The starting design is a 72-residue minibinder whose two helices, joined by a serine-rich loop, lie against an HxlR-type helix-turn-helix protein from the Bacteroidota/Chlorobiota group.

Target: MRKESSTNLENEVQINASCGMAYTLDLIGGRWKPTILWRLLNYGSLRYSKLRKSMPNVSERILILQLRELENDGLVNRMIYPEVPPRVEYKLTELGLRLEPVLRLLSDWGDANRPTGD

Starting binder: SKKKAILDLMPLLQKEKDELFAEAAASASSSSSSSSSSDSSSKPLTADDIKAIAKFMASLWDFMERALKDDS

Predicted structure:
Amino acid sequence: MRKESSTNLENEVQINASCGMAYTLDLIGGRWKPTILWRLLNYGSLRYSKLRKSMPNVSERILILQLRELENDGLVNRMIYPEVPPRVEYKLTELGLRLEPVLRLLSDWGDANRPTGD
Amino acid sequence: SKKKAILDLMPLLQKEKDELFAEAAASASSSSSSSSSSDSSSKPLTADDIKAIAKFMASLWDFMERALKDDS
């Protein structure tokens, strides 16, 4: 259950990947689901509070509805750990992981097409 | 332009969609005669799984179609 030791590098990669995905979704008028899936793909799993904090433009009500729809579609698992207080996390299912090429395309395309201030 | 960018992205997404459904079709037709049944990779997609992927991809297409009309 142990992660790679390169936490700082992993964090920087996640931030940069979010920029490309955000650019693409802004261009196409995208909704929240691709962003949710992309973050879960890159982090493996996330606590609900961390996911909400990383998406400040979406209301909590809408985020919960999006997560419920993704769970119902079988793309995301909701995990409840019996800690005190209980911890709720989300992760991609095997089906959700099959969307990786699509999610990566959206992110890479955005990275390649967003303005760079050389 | 946004229109050009969306039109460039659409065929790329279509290619990925086609690859996903081609993989699903190959899994369904192999009926365990394939060598990938050694408890390693992904399991075959069910009809519900295919429907879920199609729903997600359709939502992306809807975004792009609306964005194209909004630029009129």

The first helix runs past the target's Leu27, Trp109, Leu105 and Pro101. The second covers a largely hydrophobic surface from Leu95 to Ile28 and forms a salt bridge with the target's Asp73. Nothing here is measured: all structures and binding effects come from computation. Each mutant carries swaps in the binder and is compared with the baseline, the best design so far.

Would Lys2Met with Glu16Asp leave binding unaffected?

Prediction: No, it drops sharply. Lys2 normally rests on the target's Leu27, and Glu16 on Pro101 and Leu105. The mutant has no reliable placement, so contacts cannot show which swap is responsible.

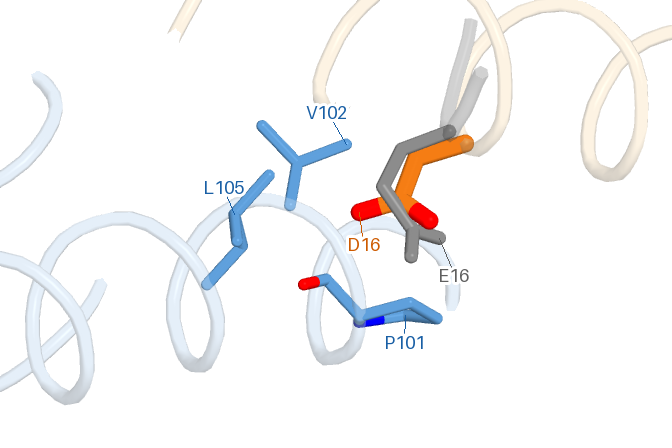
Glu16Asp near Pro101, Val102 and Leu105, with the old side chain gray, the new one orange and target residues blue. Throughout, dashed lines are the polar contacts of just the one model drawn; some don't hold up in repeat predictions, and the text doesn't count them.

Is Ile6Trp with Lys55His a favourable change?

Prediction: No, unfavourable. Ile6 only grazes the target, and tryptophan finds no lasting contact. His55, shorter and mostly uncharged, loses the salt bridge to the target's Asp73, a plausible cost.

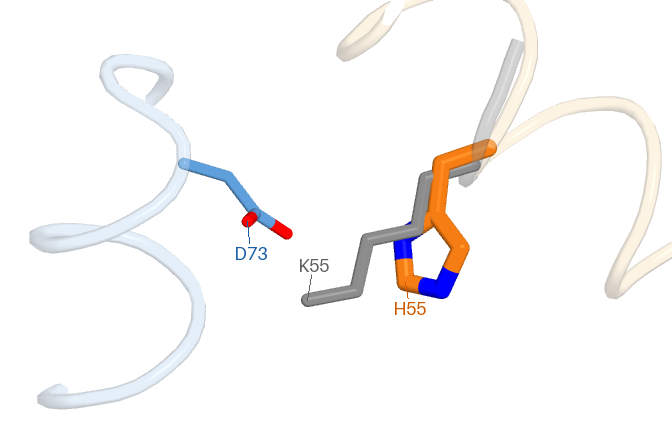
Lys55His beside the target's Asp73.

Is binding worse or better with Leu9Glu and Phe56Trp?

Prediction: Much worse, with no dependable pose. In the baseline, Leu9 meets the target's Trp109, and Phe56 sits among Pro34, Leu37 and Leu99. Either a charge or a larger ring could disrupt these greasy sites.

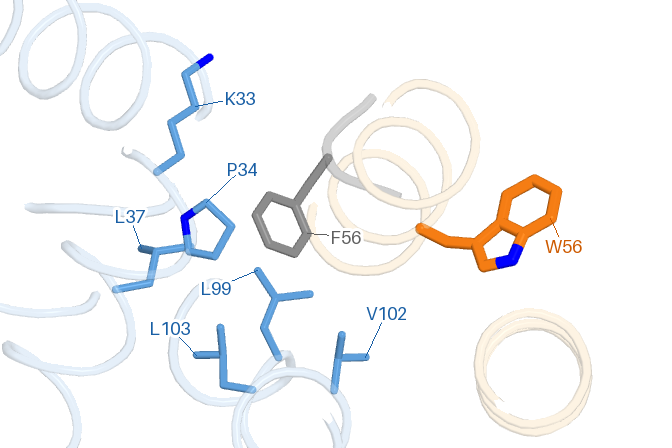
Phe56Trp, laid onto the earlier pose, near the target's Pro34, Leu37 and Leu99.

How does binding shift, if at all, with Ala5Tyr and Phe63Asn?

Prediction: It hardly shifts. Tyr5 keeps alanine's contact with the target's Trp109 and adds Leu27, while Asn63 keeps Gly29 but gives up Ile28 and Gly30.

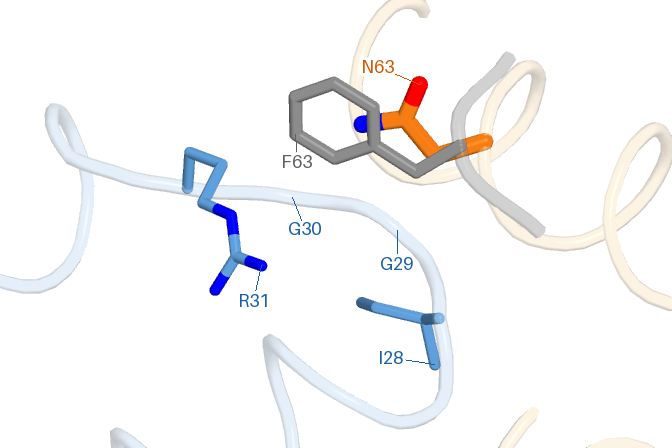
Phe63Asn beside the target's Ile28, Gly29 and Gly30.

Does Phe63Asn with Asp71Ala tend to improve or spoil binding?

Prediction: It improves it, and this becomes the baseline. The contacts do not explain why: Asn63 again keeps only the target's Gly29, Leu13 loses the target's Leu106, and position 71 makes no stable contact before or after. A small polar residue may suit the exposed backbone of this glycine loop, but neither swap is tested alone.

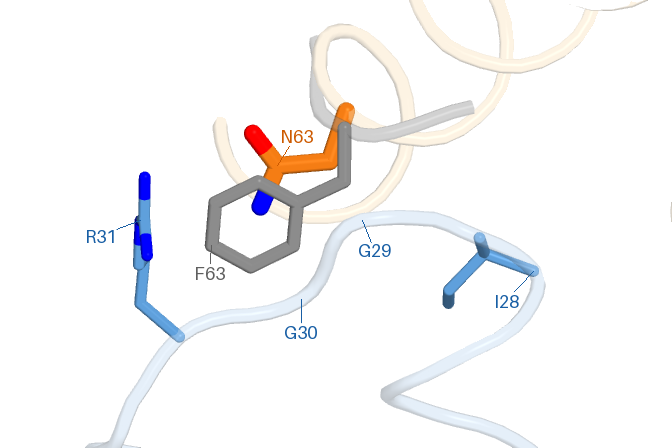
Phe63Asn at the target's loop around Gly29 and Gly30.

Are Glu16Thr and Ser42Lys tolerated without loss of affinity?

Prediction: Yes, affinity is about unchanged. Thr16 stays on the target's Pro101 and trades Leu105 for Val102. In the binder's loop, Lys42 merely brushes the target's Arg98.

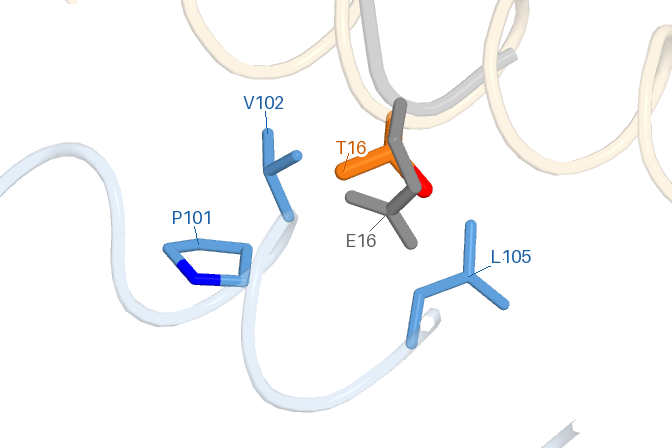
Glu16Thr near the target's Pro101, Val102 and Leu105.

Is it true that Ala5Leu with Ser42Lys leaves binding unaffected?

Prediction: Yes, essentially. Leucine extends beyond the target's Trp109 to Leu27 and Asn113, while Lys42 again only skims Arg98. The wider contact brings this pair no clear gain.

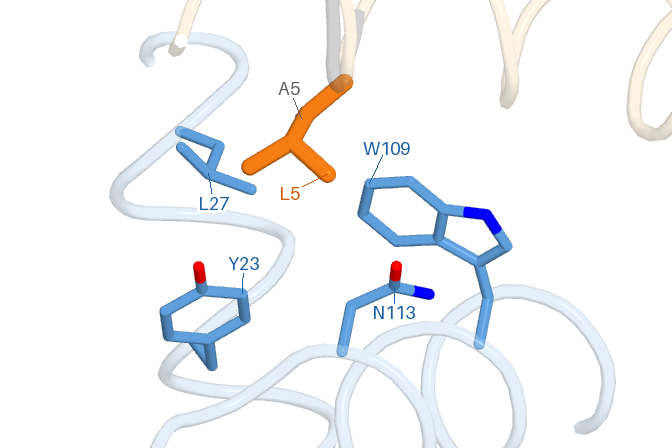
Ala5Leu among the target's Tyr23, Leu27, Trp109 and Asn113.

Could you say whether Ala5Leu with Asp49Glu is favourable?

Prediction: It is neutral. Leu5 makes the same added contacts, and Glu49 keeps aspartate's charge and its place against the target's Leu95.

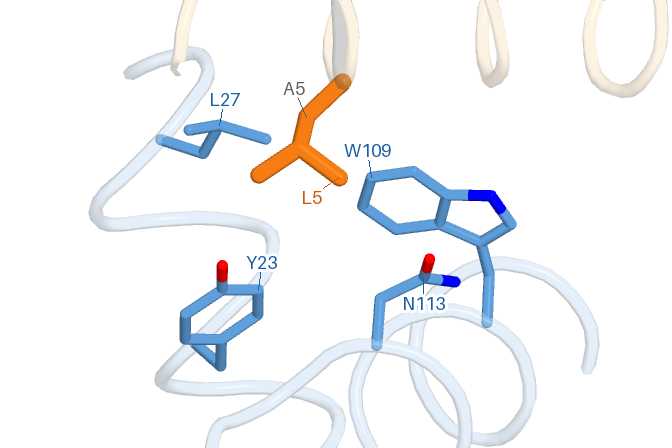
Ala5Leu near the target's Leu27, Trp109 and Asn113.

Do Glu16Val and Ser41Gly make binding worse or better?

Prediction: Neither. Val16 retains the target's Pro101 and Leu105 and adds Val102, suggesting that this site needs no negative charge. Position 41 stays unengaged.

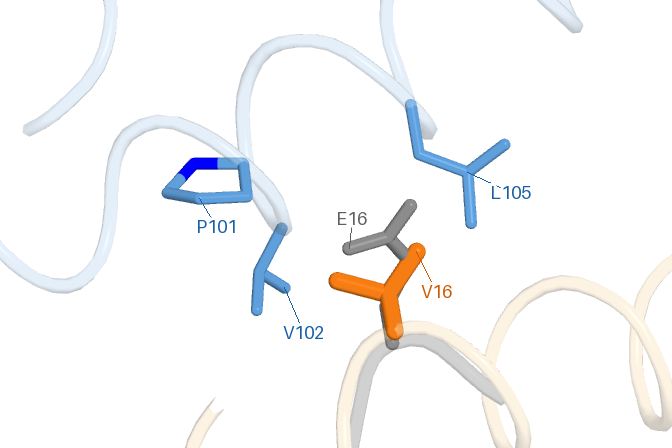
Glu16Val beside the target's Pro101, Val102 and Leu105.

Which way, if any, does binding move with Glu16Tyr and Asn63Thr?

Prediction: Downward, despite new hydrogen bonds from Tyr16 to the backbone of the target's Arg98 and from Thr63 to Arg31. Tyr16 trades Leu105 for Val102, and the binder's Leu20 leaves Arg98. The neutral Glu16Thr mutant shares both changes, so the cause is unclear.

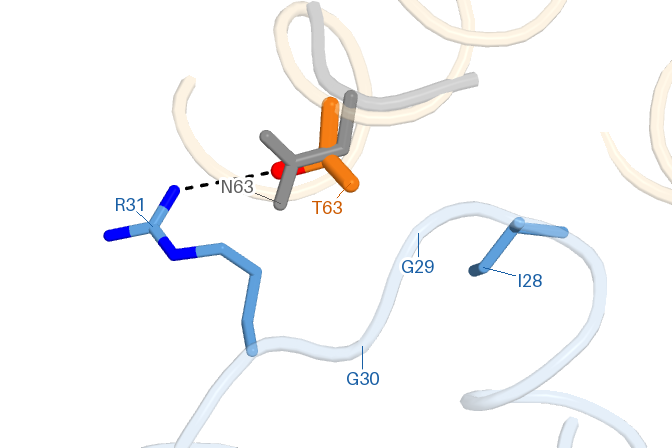
Asn63Thr near the target's Gly29 and Arg31.

Would Leu12Lys with Glu16Thr improve or spoil binding?

Prediction: It seems to do neither. Lys12 still lies against the target's Leu105, probably using its long carbon stem as leucine's substitute. Thr16 again exchanges Leu105 for Val102.

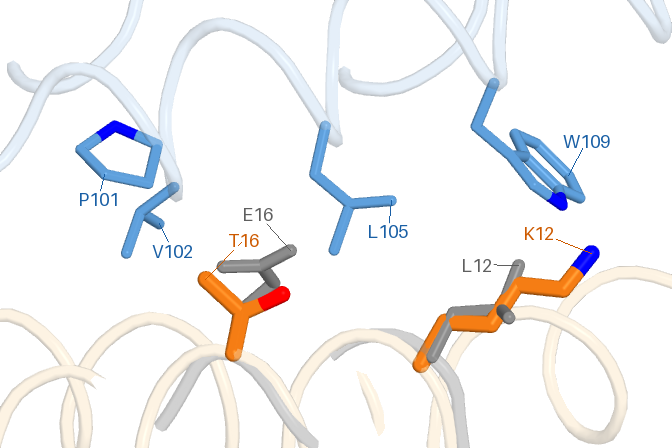
Glu16Thr and Leu12Lys near the target's Pro101, Val102 and Leu105.

Can the binder take Leu13Arg and Ala52Asn without losing affinity?

Prediction: No, the loss is large and the pose becomes uncertain. Leu13 ordinarily touches the target's Leu105, and Ala52 sits against Asp73. Arginine may put charge into a hydrophobic seam, and asparagine may crowd a close approach.

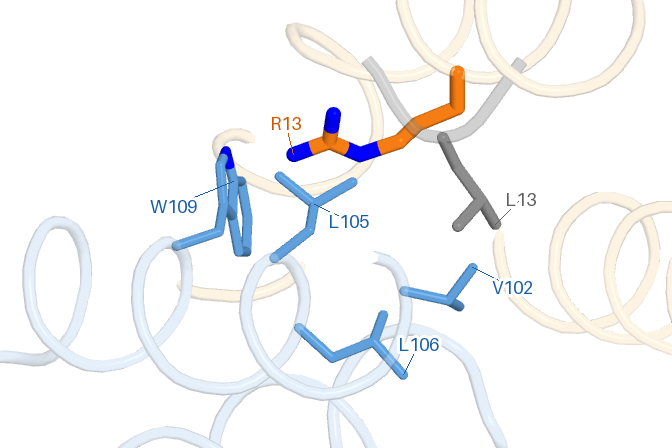
Leu13Arg, laid onto the earlier pose, near the target's Val102, Leu105 and Leu106.

Does binding stay the same with Leu9Met and Ile53Phe?

Prediction: No, it drops. Met9 adds the target's Leu106 to Trp109, and Phe53 adds Arg98 to Leu95 and Leu99. Touching more need not mean fitting better, and either side chain may be the wrong shape.

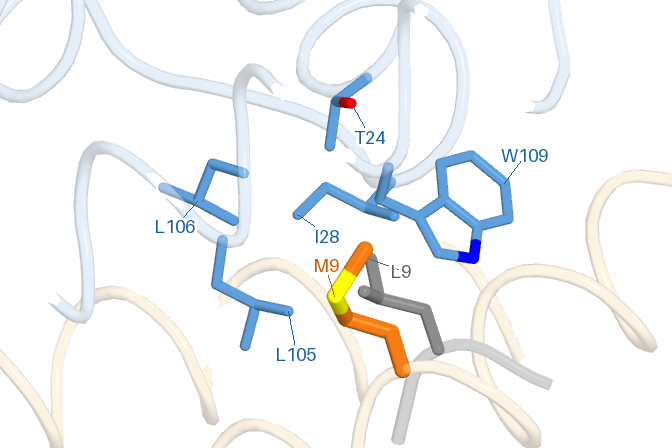
Leu9Met near the target's Leu106 and Trp109.

Is the combination of Glu16Gln and Ile53Met favourable?

Prediction: It is neither favourable nor harmful. Gln16 reproduces glutamate's contacts with the target's Pro101 and Leu105 without the charge. Flexible Met53 keeps Leu95 but lets go of Leu99.

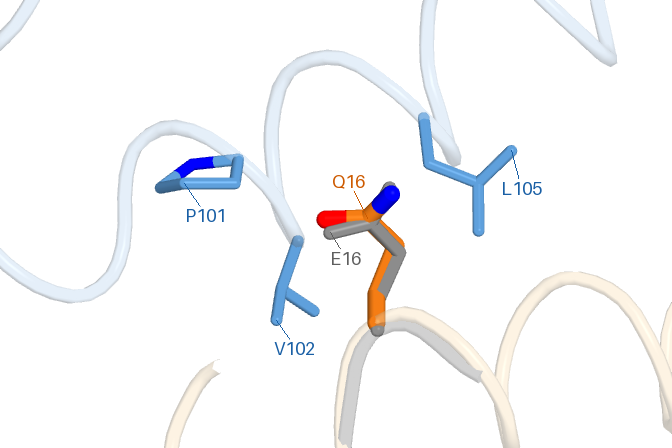
Glu16Gln beside the target's Pro101 and Leu105.

Is binding worse or better with Ala52Asp and Phe56Leu?

Prediction: Worse. Asp52 places a negative charge against the target's Asp73, where repulsion is likely. Leu56 holds Leu99 but no longer reaches Pro34 or Leu37, and the binder's Leu20 and Leu60 also lose their contacts.

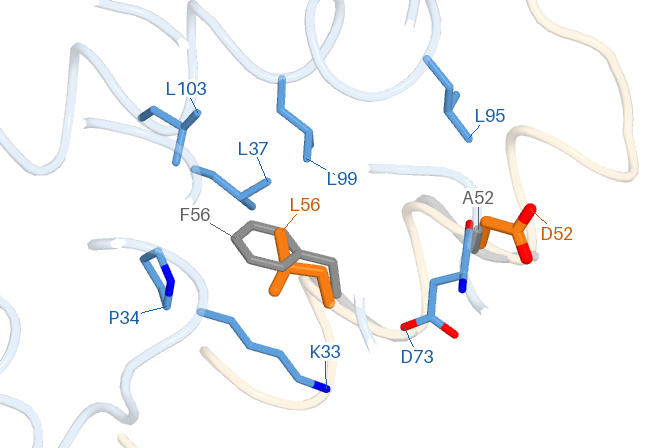
Phe56Leu and Ala52Asp near the target's Pro34, Leu37, Asp73 and Leu99.

Can you tell me how binding shifts with Leu12Thr and Ala67Ile?

Prediction: It shifts downward. Thr12 still meets the target's Leu105, and Ile67 still meets Ile28. Elsewhere the binder's Leu13 gains the target's Leu106 while Leu60 loses it. Both new side chains branch close to the backbone and suit helices less well, which may contribute.

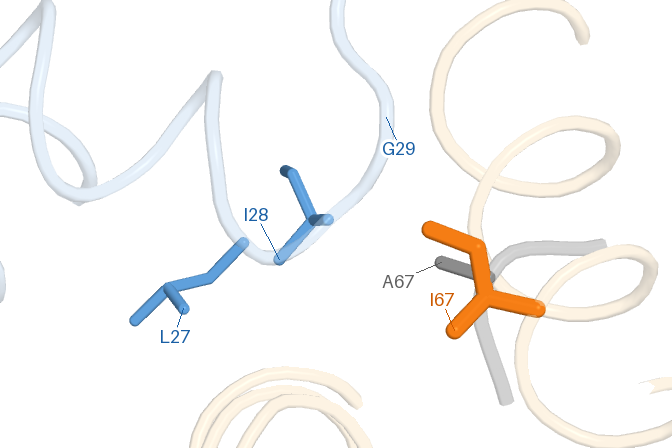
Ala67Ile beside the target's Leu27, Ile28 and Gly29.

Do Lys2Val and Leu9Trp tend to improve or spoil binding?

Prediction: They spoil it badly. Val2 keeps the target's Leu27, while Trp9 spreads from Trp109 to Thr24, Ile28, Leu105 and Leu106. The binder's Glu16 loses Leu105 and Asn63 moves from Gly29 to Ile28, suggesting that the large ring pushes the helices out of position.

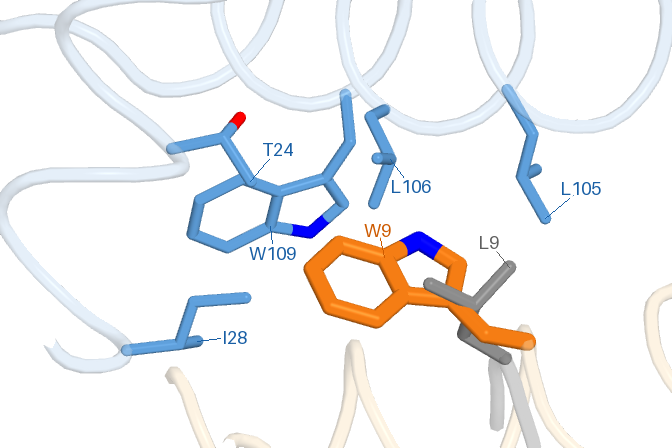
Leu9Trp, with the old binder laid onto the new pose, among the target's Thr24, Ile28, Leu105, Leu106 and Trp109.

Are Ala5Leu and Ile53Leu tolerated without loss of affinity?

Prediction: Yes, affinity even improves, and both swaps are kept. Leu5 again spans the target's Leu27, Trp109 and Asn113, Leu53 preserves the contacts with Leu95 and Leu99, and the binder's Leu9 gains Ile28. The other Ala5Leu mutants are neutral, so leucine's shape at 53 may matter, alone or together with Leu5.

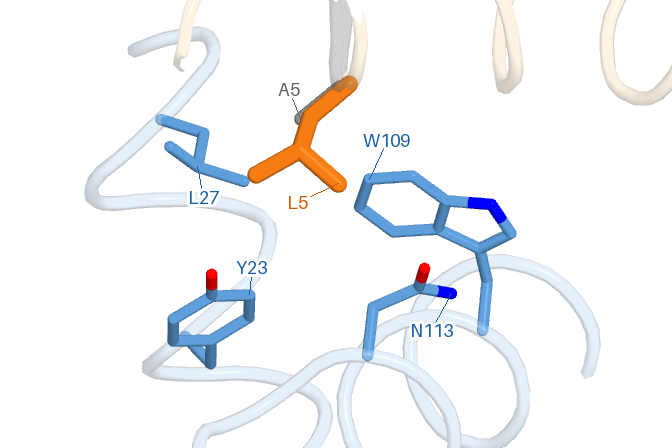
Ala5Leu beside the target's Leu27, Trp109 and Asn113.

This mutant is the best overall. It carries Ala5Leu, Ile53Leu, Phe63Asn and Asp71Ala, has a confidently modelled interface, and is predicted to bind far better than the start.

Final binder: SKKKLILDLMPLLQKEKDELFAEAAASASSSSSSSSSSDSSSKPLTADDIKALAKFMASLWDNMERALKDAS

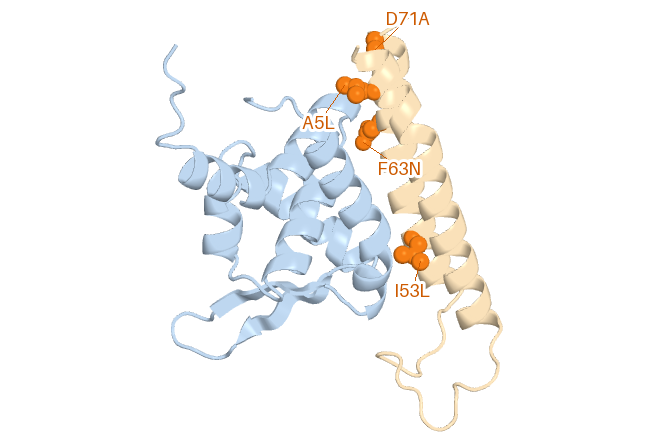
The final complex, with the target pale blue, the binder pale orange and side chains that differ from the start as orange spheres.

Since the swaps come in pairs, the lessons for single positions are inferences. The predictions favor medium-sized hydrophobic side chains along the target's helices: binder leucines at 5, 9 and 13 facing Leu27, Ile28, Leu105 and Trp109, and at 53 facing Leu95 and Leu99. They favor keeping Phe56 among the target's Pro34, Leu37 and Leu99, with Met57, Leu60 and Met64 continuing the hydrophobic face. Lys55 and a small Ala52 suit the target's Asp73, while Asn63 and Ala67 suit the stretch from Ile28 to Gly30.

Binder position 16 accepts glutamate, glutamine, threonine or valine, and 12 accepts lysine. Lys2 is safest kept, as both mutants replacing it fare badly. The predictions argue against charge at 9 or 13, large rings at 9 or 53, resizing Phe56, and an acid facing the target's Asp73.